A histidine on a strand of the target, a bacterial HicA family toxin from a type II toxin-antitoxin system, offers a binder both a ring to lie against and a partner for hydrogen bonds. The site continues across another stretch of strand and onto a helix rich in serine and threonine. The binder is a nanobody (VHH).

Target sequence: MPKFPVDAPKQRVIKSLEILGFRVIREREHISMERENPDGTKTPLTMPNHSKIKASTLRTICTQAGISRDDFLNAYEKT

Starting nanobody: QVQLQESGGGLVQPGGSLRLSCAASGTDANLDFMGWYRQAPGKERELVASIFVGLPPYYAESVEGRFTISRDNVKNTLYLQMNSLKPEDTAMYYCRDEMTESWGQGTQVTVSS

The two are predicted to dock like this:
Amino acid sequence: MPKFPVDAPKQRVIKSLEILGFRVIREREHISMERENPDGTKTPLTMPNHSKIKASTLRTICTQAGISRDDFLNAYEKT
Amino acid sequence: QVQLQESGGGLVQPGGSLRLSCAASGTDANLDFMGWYRQAPGKERELVASIFVGLPPYYAESVEGRFTISRDNVKNTLYLQMNSLKPEDTAMYYCRDEMTESWGQGTQVTVSS
């Protein structure tokens, strides 16, 4: 299976999530993002505000937000 | 750096309970992005539960309803309450700080009759 990137740049992760429909809500100690789903529900997401995001953090973010590995990696490659 | 130390493991009968603790220390240690993992012999380390700031806790399907993750920010300690334990829960359990990718040394949980 393709692997999550090691030490992914924060801005590339944010852009990847924006491709998947998330928008930044707040960027302070932590970055909060949210996606409005087609059924009107919202999916929240948080991540550390670090210059680079570790692979295991990305995996857990995707798991909690219901983002498939393939969807994230496809978006990541477009950035 | 963050240092993590797990405790609370042991030998328990099926159906029993254990509470694992993970004490965090070090400069700027916090519990905002934490997880519990486990590894049985010959198997890959797997995520069991996580607690990220601003989100409800996450649980692997195999432990949902039986395990509860929580934290005490005053004591800088992460907990995993494990109820209704099964032999398949036997593993070394590790806490992890997902911000720094730091691991604890692990605590053994053995569920056997």

Residues are numbered sequentially along each chain, not by an antibody scheme. On the target, the histidine is H30, the other strand includes P44 to P48, H50 and K54 lie in a loop, and the helical part of the site spans A55 to Q64.

All structures here are modeled, and every verdict on binding is a prediction drawn from them, not a measurement. Each design applies its swaps to the working design, the best so far, and is compared with it.

## Design 1

Q: The nanobody's E101, in CDR3, rests against target K54 and hydrogen-bonds to target S56. What does E101->K do?

A: Computed binding goes down sharply, and the nanobody can no longer be placed reliably. The swap reverses a charge beside the target's lysine, so repulsion is a likely cause. The starting nanobody remains the working design.

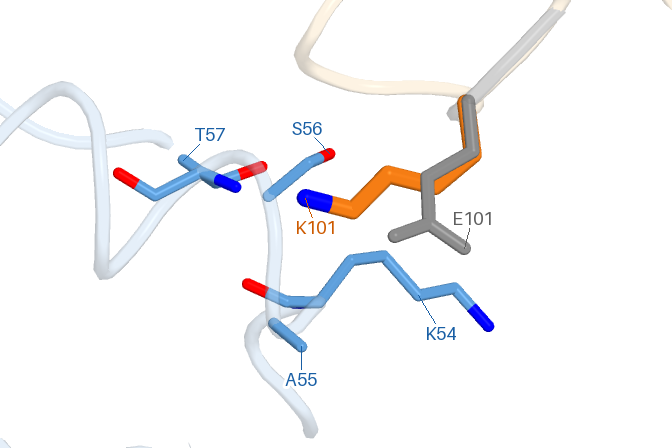
E101->K laid onto the earlier pose, with the old side chain gray, the new one orange, and target K54, A55, S56 and T57 blue. Here and below, any dashes link polar atoms that lie close in one sampled model; the text counts only contacts that most of the models share.

## Design 2

Q: In CDR2, L55 lies along the target strand at P44, L45 and T46. How does L55->E fare?

A: It ranks far worse, with no trustworthy bound arrangement. Leucine covers a largely nonpolar patch, where a glutamate would probably have to shed water without finding a positive partner.

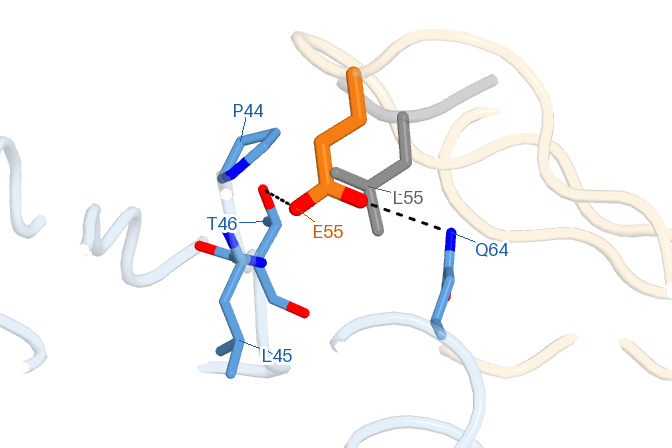
L55->E beside target P44, L45, T46 and Q64.

## Design 3

Q: What if the same leucine, on target P44, L45 and T46, takes a positive charge through L55->R?

A: Predicted binding is weaker, though the drop is smaller than with glutamate, and the placement is again uncertain. Since both charges lose, the patch seems to prefer a nonpolar partner, which arginine's longer carbon chain may partly imitate. The nanobody keeps L55.

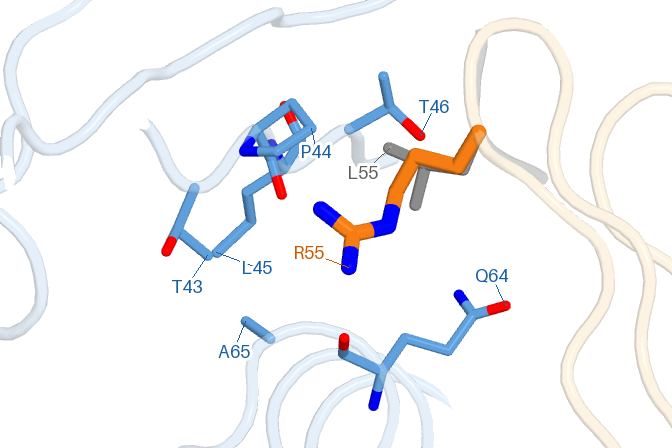
L55->R overlaid on the earlier pose, near target T43 to T46, Q64 and A65.

## Design 4

Q: R96 in CDR3 hydrogen-bonds to S56 on the target helix. What follows from R96->E?

A: The design ranks about the same. The nanobody shifts, and E96 forms a salt bridge with target K54. Binder Y37 and S50 gain hydrogen bonds to target S56 and T60 respectively, while binder F52 trades target Q64 for T57. The bonds from binder D32 to target H30 and from binder S50 to target Q64 disappear. Gains and losses appear to cancel, and the swap is not kept.

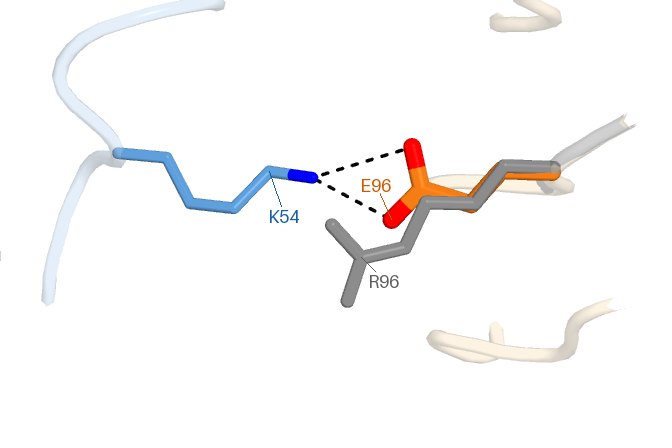
R96->E with target K54, the old binder laid onto the new pose.

## Design 5

Q: The ring of F52, in CDR2, sits against T60 and Q64 of the target helix. What is the effect of F52->V?

A: The swap is predicted to weaken binding greatly, and no dependable pose emerges. Valine is still hydrophobic, but it is probably too short to span a turn of the helix as the ring does.

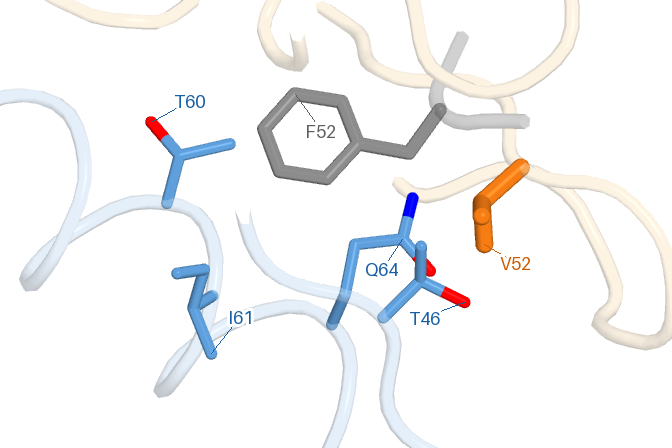
F52->V among target T46, T60, I61 and Q64.

## Design 6

Q: Binder V53, in CDR2, touches target H30 and makes a backbone hydrogen bond to target T46. How does V53->L compare?

A: Predicted binding is much weaker, and the nanobody's position becomes unclear. Leucine has the same backbone, so the likely trouble is its longer side chain, which could crowd the histidine and pull that bond apart.

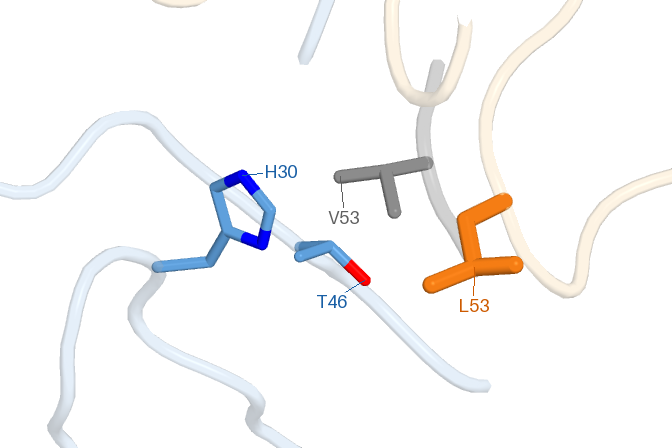
V53->L next to target H30 and T46.

## Design 7

Q: P56 in CDR2 has no lasting contact with the target. What happens with P56->I?

A: Computed binding goes far down, leaving no clear docking. No lost contact at this position explains it. Proline restricts the backbone, so it may hold CDR2 in a shape that presents its neighbors to the target.

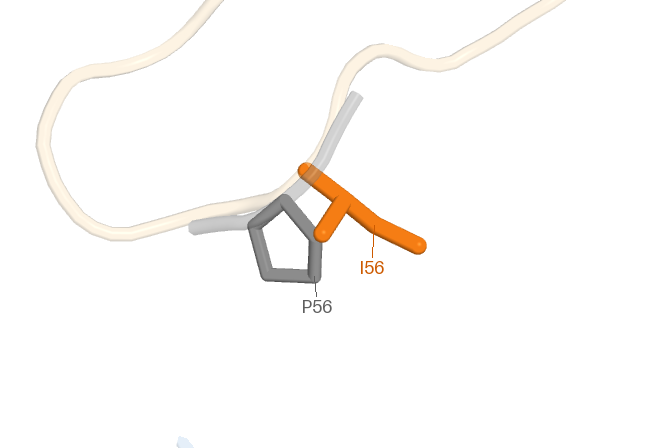
P56->I, with no target residue near enough to be drawn.

## Design 8

Q: F33 in CDR1 nestles against target H30, T46, M47 and P48. E98 in CDR3 hydrogen-bonds to target S56 and, through its backbone, to target T57. What do F33->Y and E98->R do together?

A: The pair is computed to be highly unfavorable and gives no reliable complex. The added hydroxyl may not fit, or arginine may suit the helix near target K54 poorly, but the two effects cannot be separated.

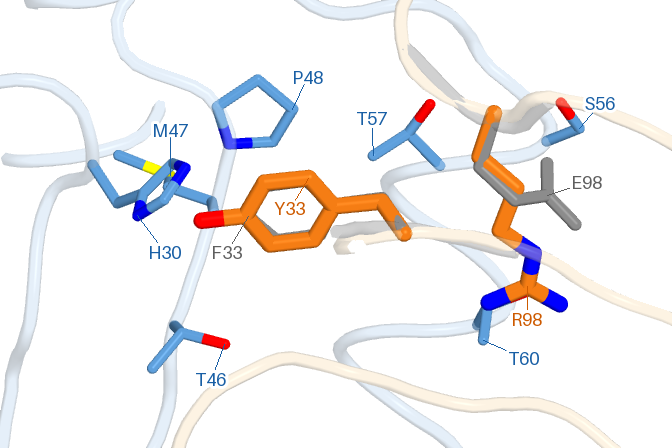
F33->Y and E98->R on the earlier pose, with target H30, T46 to P48, S56, T57 and T60.

## Design 9

Q: Binder V53 meets target H30 and T46, and binder R96 bonds to target S56. What comes of pairing V53->T with R96->L?

A: Predicted binding is much stronger, and this becomes the working design. T53 keeps valine's contacts, while L96 only grazes target S56. On the target helix, framework Y37 gains a hydrogen bond to T60, framework L47 meets T63, and binder F52 reaches T57. Binder E98 loses its bond to target S56.

Threonine preserves valine's branched shape, and replacing the long, charged arginine may let the helix settle closer. Neither swap is tested alone, so the credit belongs to the pair.

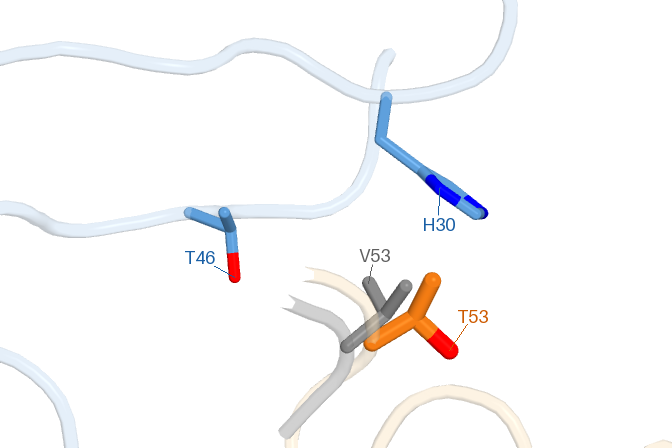
V53->T beside target H30 and T46.

## Design 10

Q: Binder F52 now covers target T57, T60 and Q64, and binder L55 still lines target P44 to T46. How do F52->T and L55->H fare?

A: They rank far worse, and the binding mode is unresolved. Both put a more polar side chain in place of a hydrophobic one, and earlier swaps at these positions suggest either could contribute.

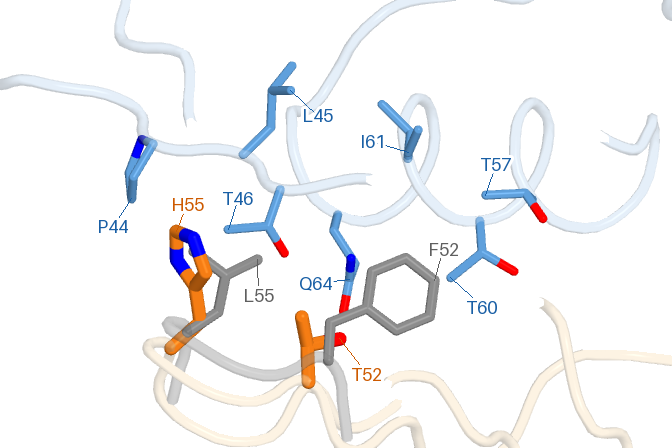
F52->T and L55->H on the earlier pose, with target P44 to T46, T57, T60, I61 and Q64.

## Design 11

Q: Y58 in CDR2 leans on target T63 and Q64. What does Y58->R change?

A: Computed binding goes down steeply, although arginine touches the same residues. Binder Y37, L47 and E98 add contacts with the helix, but binder D32 and T53 lose contacts with target H30, and binder F52 leaves target T57. The flat tyrosine ring may help seat the whole nanobody in a way a flexible chain cannot.

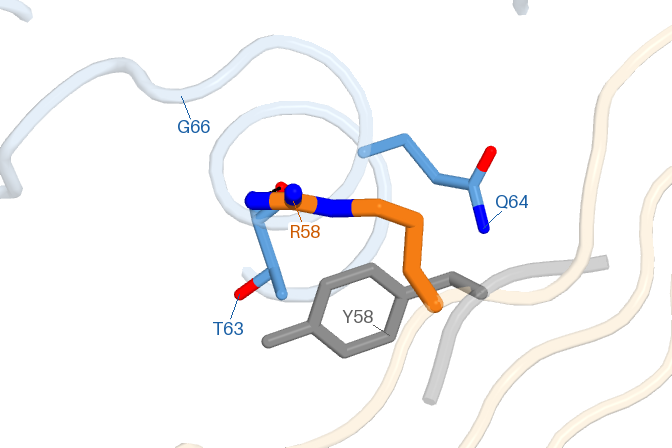
Y58->R near target T63, Q64 and G66.

## Design 12

Q: In CDR2, S50 hydrogen-bonds to target Q64, while T53 touches target H30 and bonds through its backbone to target T46. What about S50->R with T53->A?

A: This combination is predicted to weaken binding greatly, with no convincing placement. Arginine may be too large for serine's space, and alanine too small to reach the histidine. Either could be responsible.

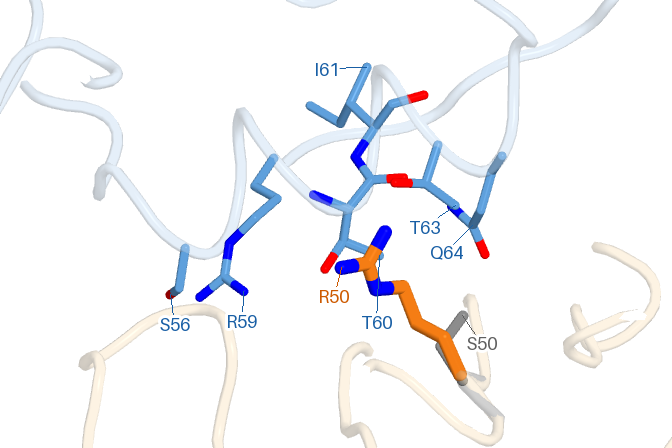
S50->R on the earlier pose, facing target S56, R59, T60, I61, T63 and Q64.

## Design 13

Q: M99 in CDR3 lies against target P48 and H50. Where does M99->V rank?

A: It ranks better and joins T53 and L96 in the working design. Valine touches the same target residues, and neighboring binder E98 regains its hydrogen bond to target S56. A compact side chain with less flexibility to lose may cover this patch at lower cost and steady the loop.

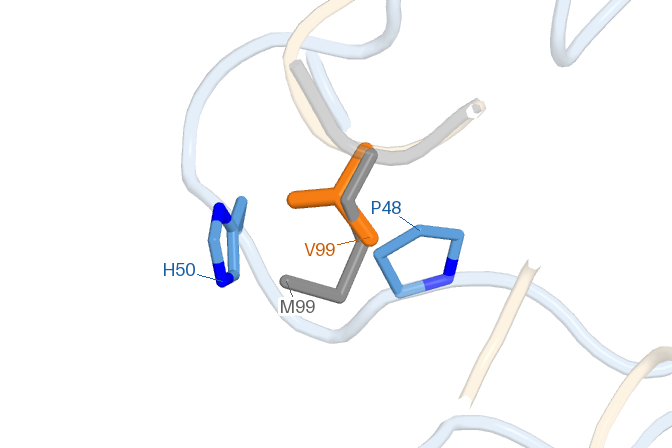
M99->V against target P48 and H50.

## Design 14

Q: Binder F33 contacts target H30, T46, M47 and P48. What is the result of F33->M?

A: Predicted binding is far weaker, and no pose can be trusted. Methionine is nonpolar and fairly large, which suggests that this spot also calls for the flat, rigid shape of phenylalanine.

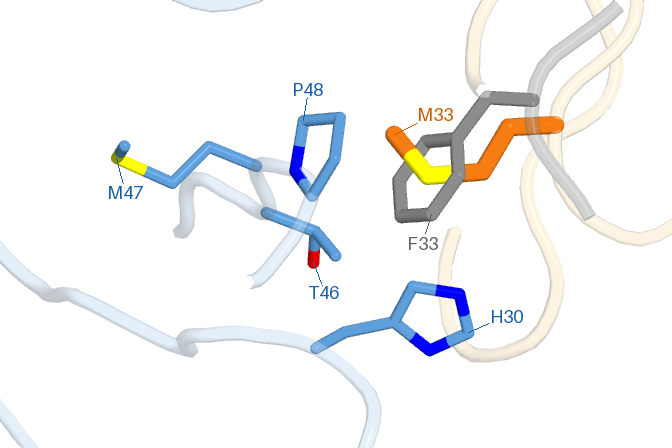
F33->M among target H30, T46, M47 and P48.

## Design 15

Q: Binder F52 rests on target T57, T60 and Q64, and binder E101 on target K54 and S56. How does F52->V do alongside E101->S?

A: The design ranks far worse and lacks a well-defined placement. F52->V alone is already very unfavorable in the starting nanobody, so losing the ring may be explanation enough. The serine's own effect is unknown.

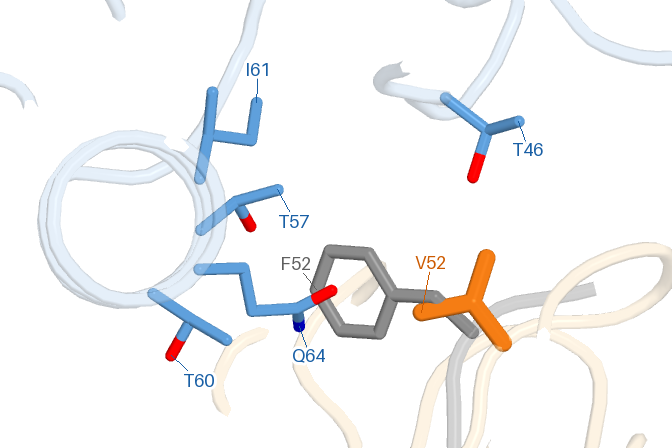
F52->V on the earlier pose, with target T46, T57, T60, I61 and Q64.

## Design 16

Q: Binder F33 and T53 both meet target H30 and T46, and the ring also reaches target M47 and P48. What do F33->S and T53->Q bring?

A: Computed binding goes down by a wide margin, and the docking is uncertain. Serine probably leaves a gap, while glutamine may crowd its position as leucine might. Their shares of the loss cannot be told apart.

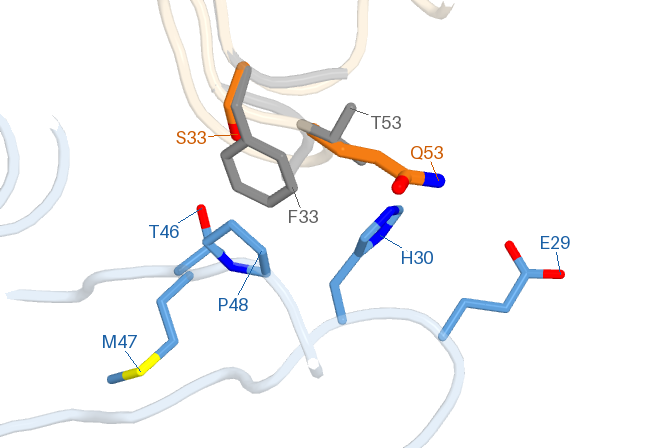
F33->S and T53->Q on the earlier pose, near target E29, H30 and T46 to P48.

## Design 17

Q: L96 in CDR3 only brushes target S56. What happens on making L96->G?

A: The swap is computed to be strongly unfavorable. Glycine makes no persistent contact and binder F52 loses target T57, although binder E101 gains hydrogen bonds to target A55 and S56. These changes hardly explain so large a drop. Glycine may loosen CDR3 or remove support for neighboring side chains.

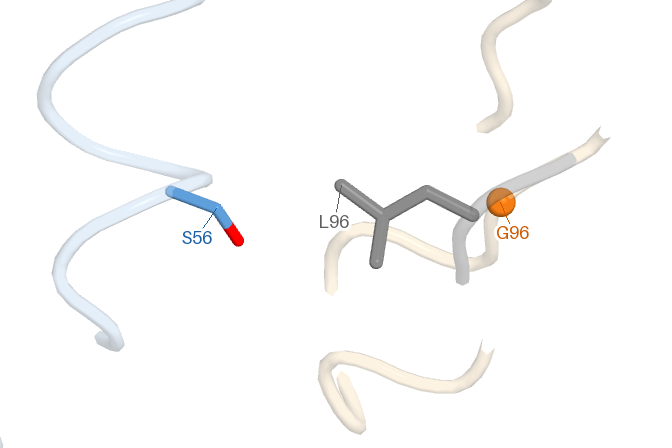
L96->G beside target S56.

## Design 18

Q: How does F33->L fare where the binder's ring meets target H30, T46, M47 and P48?

A: It ranks far worse, without a credible bound position. Like methionine, leucine is hydrophobic but apparently cannot reproduce an aromatic face against the histidine and proline rings.

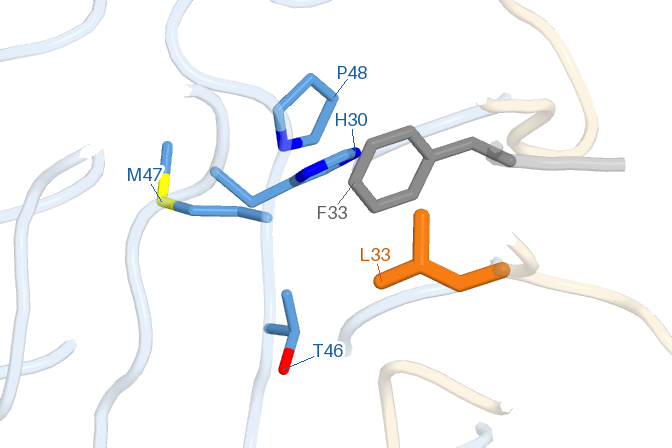
F33->L with target H30, T46, M47 and P48.

## Design 19

Q: What does F33->N do on that same target surface of H30, T46, M47 and P48?

A: Predicted binding is much weaker, and the complex is poorly defined. A small polar amide probably covers little of this surface and is costly to bury. The nanobody keeps F33.

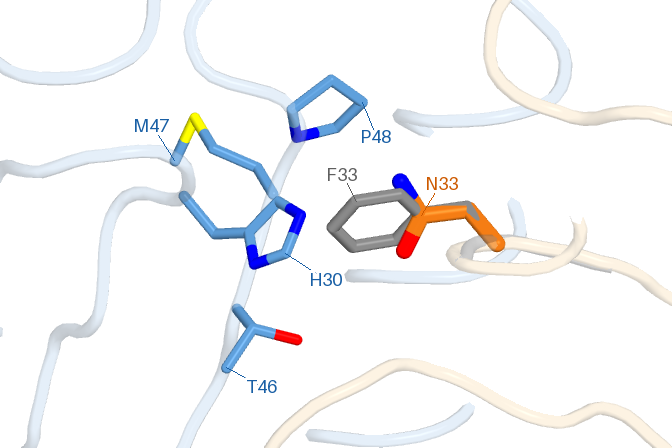
F33->N on the earlier pose, with target H30, T46, M47 and P48.

## What the target asks of a binder

The best overall is design 13, carrying V53->T, R96->L and M99->V. It ranks far better than the starting nanobody, and confidence in its predicted interface is moderate.

Final sequence: QVQLQESGGGLVQPGGSLRLSCAASGTDANLDFMGWYRQAPGKERELVASIFTGLPPYYAESVEGRFTISRDNVKNTLYLQMNSLKPEDTAMYYCLDEVTESWGQGTQVTVSS

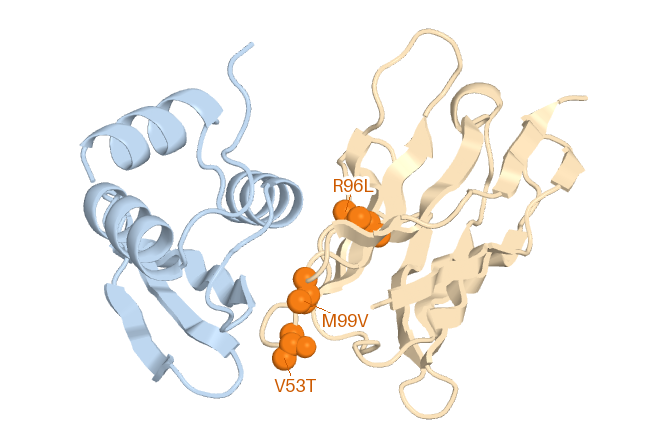
The whole final complex, with the target pale blue, the binder pale orange and side chains that differ from the start as orange spheres.

On the target's strands, the predictions favor phenylalanine at binder position 33, against H30 and T46 to P48, and leucine at binder position 55, along P44 to T46. They also favor a small branched residue at 53, whose backbone bonds to target T46, and a compact valine at 99, against target P48 and H50.

On the helix, they favor the binder's aromatic F52 and Y58. Around these rings, binder Y37, S50 and E98 supply modeled hydrogen bonds to the target's polar residues, though none is swapped alone. Glutamate is preferred over lysine at binder position 101, near target K54.

The predictions argue against replacing the aromatic rings, putting a charge at binder position 55 or lengthening the side chain at 53. They also favor keeping binder P56 and L96, which touch the target little or not at all but may hold the binding loops in shape.